User: How does a small helical binder cover a mostly greasy site, spread over helices, strands and loops, while satisfying the polar groups scattered through it? The target is a PAS domain-containing protein from the Terrabacteria group.

Target sequence: MVSLLAARRVCWQHSMAQLPVELILMRQLASYLATPIFLVGPEGELLFYNEAAEGVLGYRFDEAVELPLAQWIREFPLFNTESGEPLSVDEIPVLRALRERDPVHGSLLYERPSGERVPVLATAIPLVGQGGRVLGAAAIFWPVSGGANA

Starting binder, 81 residues: SERARRIAEIAAEVEEEKERIRRKFEGDDSPLAKVVVKFFELMADHLWAQLRELKDDLEEQERIAEQILEDFRRLAKAVAQ

Backbone model:
Amino acid sequence: MVSLLAARRVCWQHSMAQLPVELILMRQLASYLATPIFLVGPEGELLFYNEAAEGVLGYRFDEAVELPLAQWIREFPLFNTESGEPLSVDEIPVLRALRERDPVHGSLLYERPSGERVPVLATAIPLVGQGGRVLGAAAIFWPVSGGANA
Amino acid sequence: SERARRIAEIAAEVEEEKERIRRKFEGDDSPLAKVVVKFFELMADHLWAQLRELKDDLEEQERIAEQILEDFRRLAKAVAQ
């Protein structure tokens, strides 16, 4: 097994040095919360998800590097709660918030690596810096126990 | 009912604390102040969105509300430093 700790440490150091201070602070605040949080950059690339999100997603973040949009949508399959159809990029709450520059609320299904589909309620917001520039977006998501659509 | 009253109490507490934080950082243009205020707004907006989406499922509304309040208090404690 090649050292995952060494690779993780290098990638983490590099990412932190390149992020706007607002995103670094958002990551720090998210780490205090029991609420699952998913943070993306201005091109929709995955930047961070907290320990609570690891429990929902089924993956540890310690192996995560900045993942391009095309890659993380493959790793975290999302589906419409009513139809069961895969969500398009235009329907994913965190990406909608980023594109529309507005808060988004919605329900969706997440498929864990085990194949289990977990109903989730999500709230996403754009992260805005000086001059109104969009720096990224954050999503809060909650597994819903009462509405299982397997 | 008891559950509905508890949910209303949580919503009121969340709104009061959100407003207190907004006032505390009023006029503070630092990145920290902006991020903190935004996070409290996000948590409050999420609570209201969840309550609306869950409609008649008071048990689930209460569960979500309690989790949001707990995190709200954690964030408030962290900011007090």

Model: It needs side chains that fit the surface and compensate any polar group they shield from water. The structures and effects on binding discussed here are computed, presumably reasonable guesses rather than measurements. Each candidate carries mutations to the template, the best binder so far.

User: Binder L32 rests on target L25, and R74 in helix 3 grazes target Y32, L33 and A34. Is L32I+R74W an improvement?

Model: No, it is predicted to be on par, so the template stays. W74 lies against target Y32 and L33, while I32 hardly reaches L25. A gain and a loss may cancel.

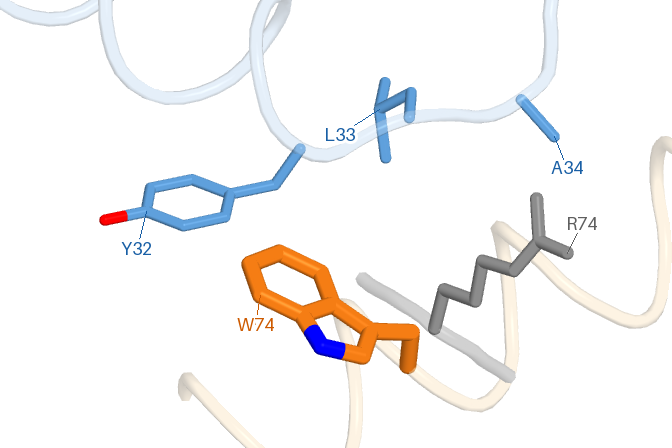
R74W beside target Y32, L33 and A34, with the old side chain gray, the new one orange and target residues blue. These views use one predicted model apiece and draw its polar contacts as dashes; the description keeps to bonds found in a majority of the models.

User: In helix 2, L42 sits on target T123, I125 and I140, and M43 brushes L33, T35 and I140. Does L42G+M43R weaken the interaction?

Model: Yes, severely in the prediction, which yields no reliable bound arrangement. Glycine removes a hydrophobic side chain and can destabilize a helix, while arginine brings charge near greasy residues. Either could be responsible.

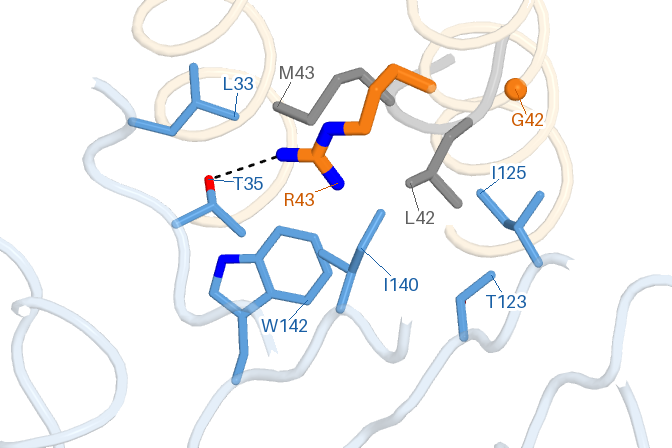
L42G+M43R with target L33, T35, T123, I125, I140 and W142.

User: D71 in helix 3 touches target L33 and hydrogen-bonds to the backbone of A34 and T35, and to the T35 side chain. Describe how D71N binds.

Model: Far more weakly than the template, by prediction, and its placement is uncertain. Asparagine is similar in size but loses the charge and trades an acceptor oxygen for a donor group. This target loop probably needs a carboxylate to receive its hydrogen bonds.

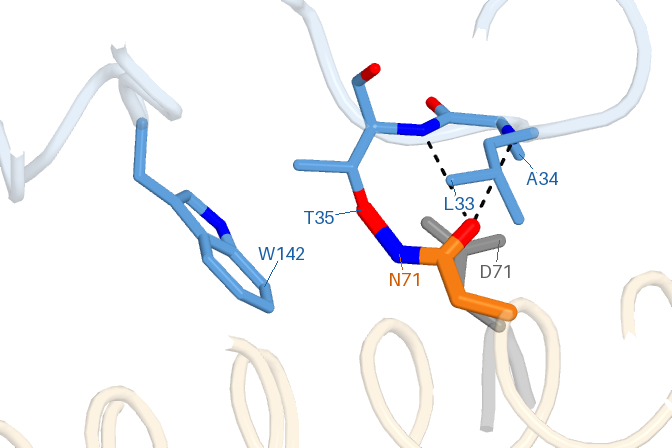
D71N with target L33, A34, T35 and W142.

User: L42 lies on the target's strands, and loop residue L54 touches target L121. Does L42F+L54E hold the target more firmly?

Model: No, about as firmly in the model, so neither is kept. F42 adds target A138 and A139 to leucine's contacts, and E54 meets V144 instead of L121. Position 42 seems to have room for a ring.

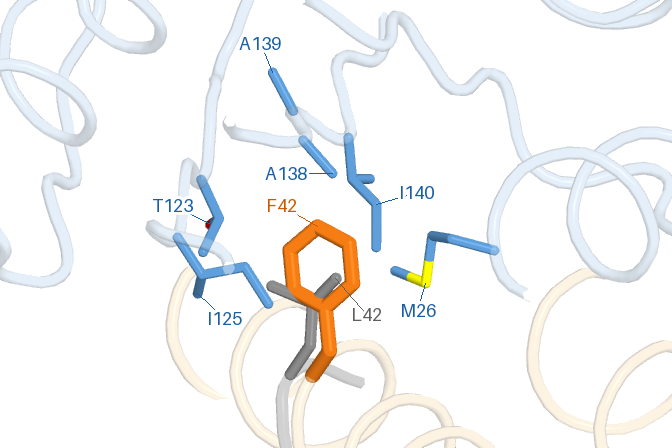
L42F with target M26, T123, I125, A138, A139 and I140.

User: K34 in helix 2 has no lasting contact with the target. What happens with K34R?

Model: Predicted binding improves, and this becomes the template. R34 forms a salt bridge with target E22. Arginine's longer reach and broad charged tip probably engage the carboxylate more steadily than lysine does.

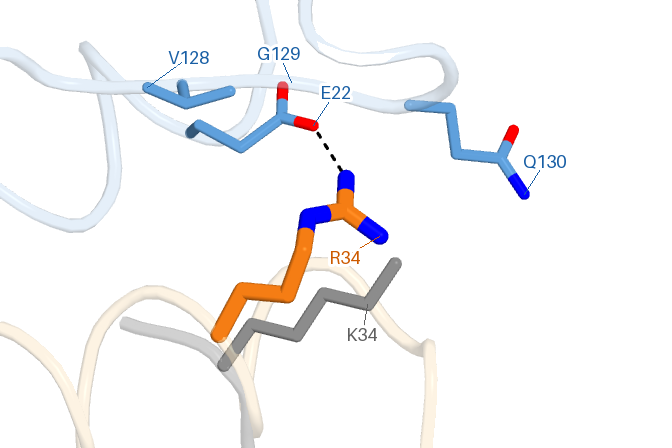
K34R with target E22, V128, G129 and Q130.

User: M43 now leans on target I140. Is M43I an improvement?

Model: No, it is computed to be on par and is dropped. I43 touches target L33 instead, apparently exchanging one hydrophobic contact for an equivalent one.

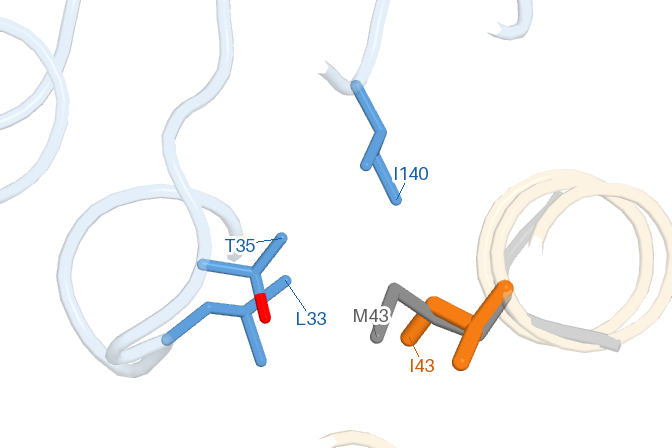
M43I with target L33, T35 and I140.

User: P31 in helix 2 rests on target V21 and E22, and R34 pairs with E22. Does P31S+R34W weaken the interaction?

Model: No, the modelled interaction is essentially unaffected, and the template stands. S31 hydrogen-bonds to target E22, while W34 spreads over E22, L127, V128, G129 and L135. These contacts may make up for the lost salt bridge.

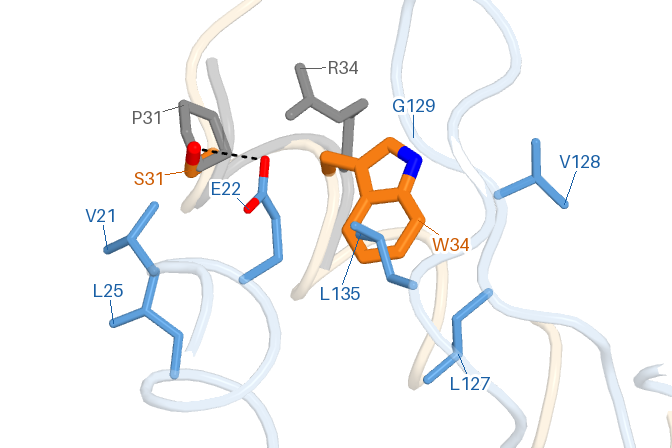
P31S+R34W with target V21, E22, L25, L127, V128, G129 and L135.

User: In helix 2, D45 grazes target H105 and T123, while H46 hydrogen-bonds to T123 and touches I140 and W142. How does D45A+H46F compare?

Model: It is predicted to bind more tightly, and both mutations enter the template. F46 gives up the hydrogen bond but covers target L121, T123, I140 and W142, while A45 stays marginal. Binder E60 also gains a hydrogen bond to W142. A nonpolar ring plausibly suits this patch, though removing the aspartate's charge could contribute.

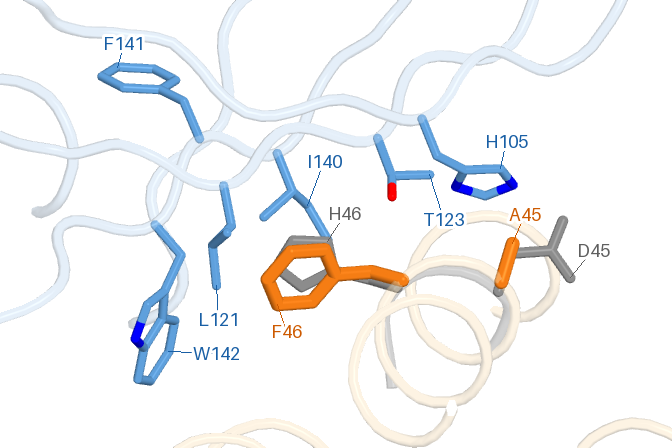
D45A+H46F with target H105, L121, T123, I140, F141 and W142.

User: V36 only skims target L29, and D71 bonds to the target loop at A34 and T35. Is the target held more firmly by V36A+D71F?

Model: No, far less firmly in the prediction, with no trustworthy placement. Phenylalanine cannot accept the loop's hydrogen bonds, which fits the D71N result, although V36A may add to the loss.

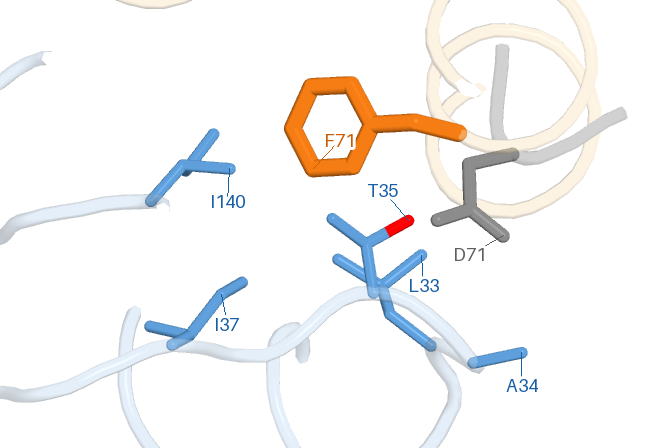
D71F with target L33, A34, T35, I37 and I140.

User: A45 hardly reaches target H105 and T123, and D71 again bonds to that loop. What happens with A45S+D71S?

Model: Predicted binding deteriorates sharply. S45 remains peripheral. S71 keeps target L33 and a hydrogen bond to T35, but loses the backbone bonds. A short, neutral hydroxyl probably cannot replace the carboxylate, though its effect is not isolated here.

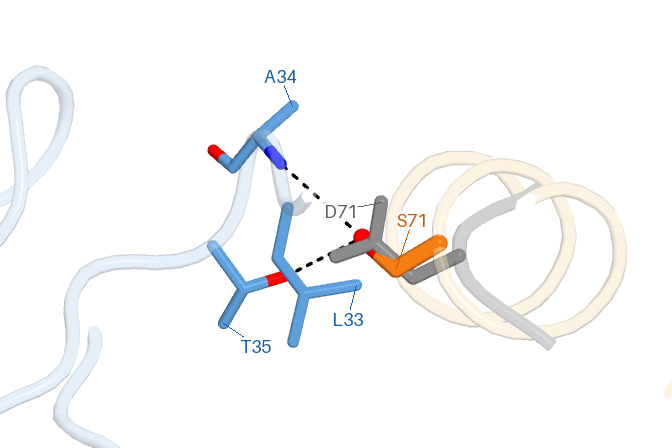
D71S with target L33, A34 and T35.

User: In helix 3, E60 hydrogen-bonds to target W142 and touches V144, and L75 sits on target L29. Is E60H+L75F an improvement?

Model: No, it is a large predicted step backward. H60 retains only V144, and F75 still meets L29. Elsewhere, binder F46, R63 and A78 lose target L121, S145 and Y32, respectively. The larger residue at 75 may displace the helix, but histidine could share the blame.

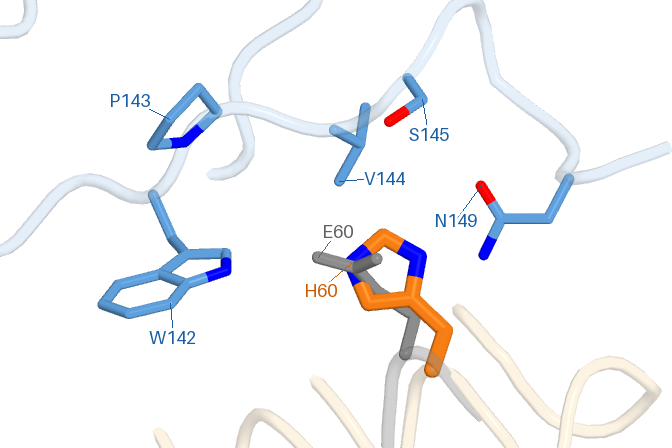
E60H with target W142, P143, V144, S145 and N149.

User: Binder loop residue D29 hydrogen-bonds to target Q130, and L75 touches target L29. Does D29L+L75W weaken the interaction?

Model: Yes, greatly, according to the model. The new leucine finds no stable partner. W75 reaches target L29 and L33, but binder A78 again leaves Y32. That recurrence suggests crowding by a ring at 75, although the lost hydrogen bond may also matter.

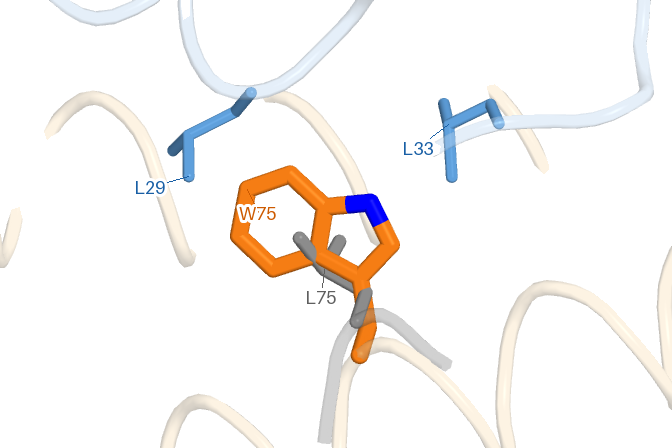
L75W with target L29 and L33.

User: R74 still just brushes target Y32, L33 and A34. Describe how R74V binds.

Model: It is expected to bind about as the template does, and is not kept. V74 touches target L33, while binder A78 loses Y32. Given the tryptophan candidate too, position 74 appears tolerant.

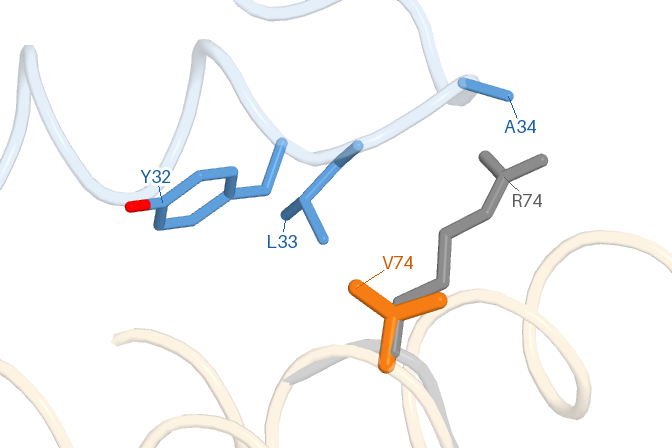
R74V with target Y32, L33 and A34.

User: In helix 3, Q67 lies against target A34 and W142, and A78 against Y32. Does Q67T+A78I hold the target more firmly?

Model: Yes, more firmly by prediction, making it the template. T67 keeps the same partners, I78 spans target L29 and Y32, and binder L75 gains L33. Fuller hydrophobic packing is a plausible cause, but neither mutation can take sole credit.

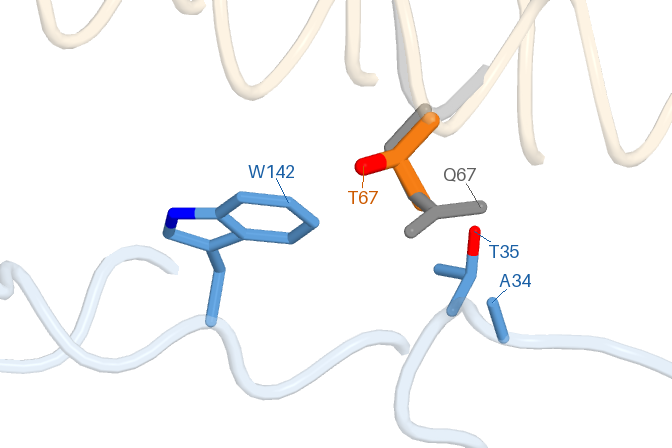
Q67T with target A34, T35 and W142.

User: K38 in helix 2 rests on target I125, and I78 on L29 and Y32. What happens with K38R+I78V?

Model: Predicted binding stays level, so the template is unchanged. R38 keeps target I125 and adds a hydrogen bond to the P126 backbone, while the shorter V78 loses L29. The two may offset each other.

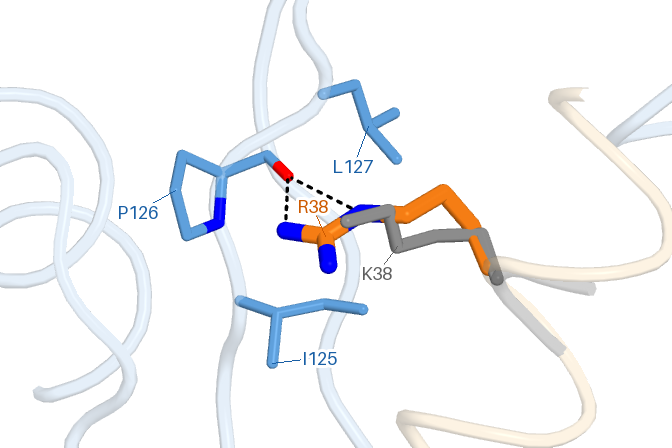
K38R with target I125, P126 and L127.

User: F39 in helix 2 contacts target M26, L29, A30, L33 and I37, while E60 bonds to W142 and touches V144. Is F39L+E60L an improvement?

Model: Yes, a predicted improvement, and both are kept. L39 retains target M26, L29 and L33, L60 keeps V144 without the hydrogen bond, and binder M43 now packs against L33, T35 and I140. The smaller leucine at 39 may let the helix settle, or a nonpolar residue may suit V144. The contacts do not decide between these.

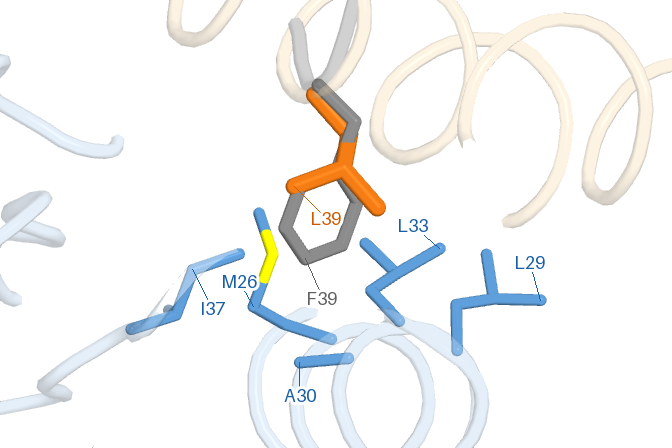
F39L with target M26, L29, A30, L33 and I37.

User: Which design is best overall, and what does this target want?

Model: The best carries K34R+F39L+D45A+H46F+E60L+Q67T+A78I. It is predicted to bind far better than the start, with a confidently modelled interface.

Final binder: SERARRIAEIAAEVEEEKERIRRKFEGDDSPLARVVVKLFELMAAFLWAQLRELKDDLELQERIAETILEDFRRLAKIVAQ

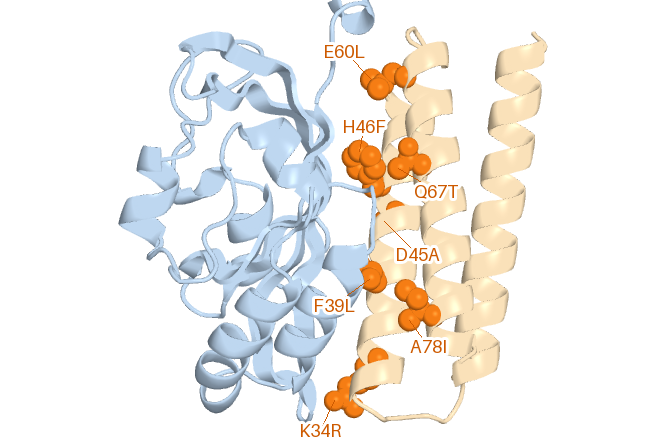
The final complex, with the target pale blue, the binder pale orange and side chains that differ from the start as orange spheres.

The predictions favor a broad hydrophobic face with a precise polar anchor. That anchor is binder D71, bonding to the target loop at A34 and T35, and every candidate replacing it fares much worse.

On binder helix 2, they favor V35 and L39 against the target helix around M26, leucine or phenylalanine at 42 over I125 and I140, methionine or isoleucine at 43, and F46, introduced with A45, against L121 and W142. At the edge, R34 pairs with target E22, though tryptophan accompanied by S31 does about as well.

On helix 3, they favor L60 against target V144, I64 and T67 against W142, and L75 and I78 over L29, Y32 and L33. Position 74 is permissive.

Above all, the predictions argue against losing the carboxylate at 71. They also disfavor glycine at 42 together with arginine at 43, and aromatic rings at 75, though those rings appear only alongside other mutations.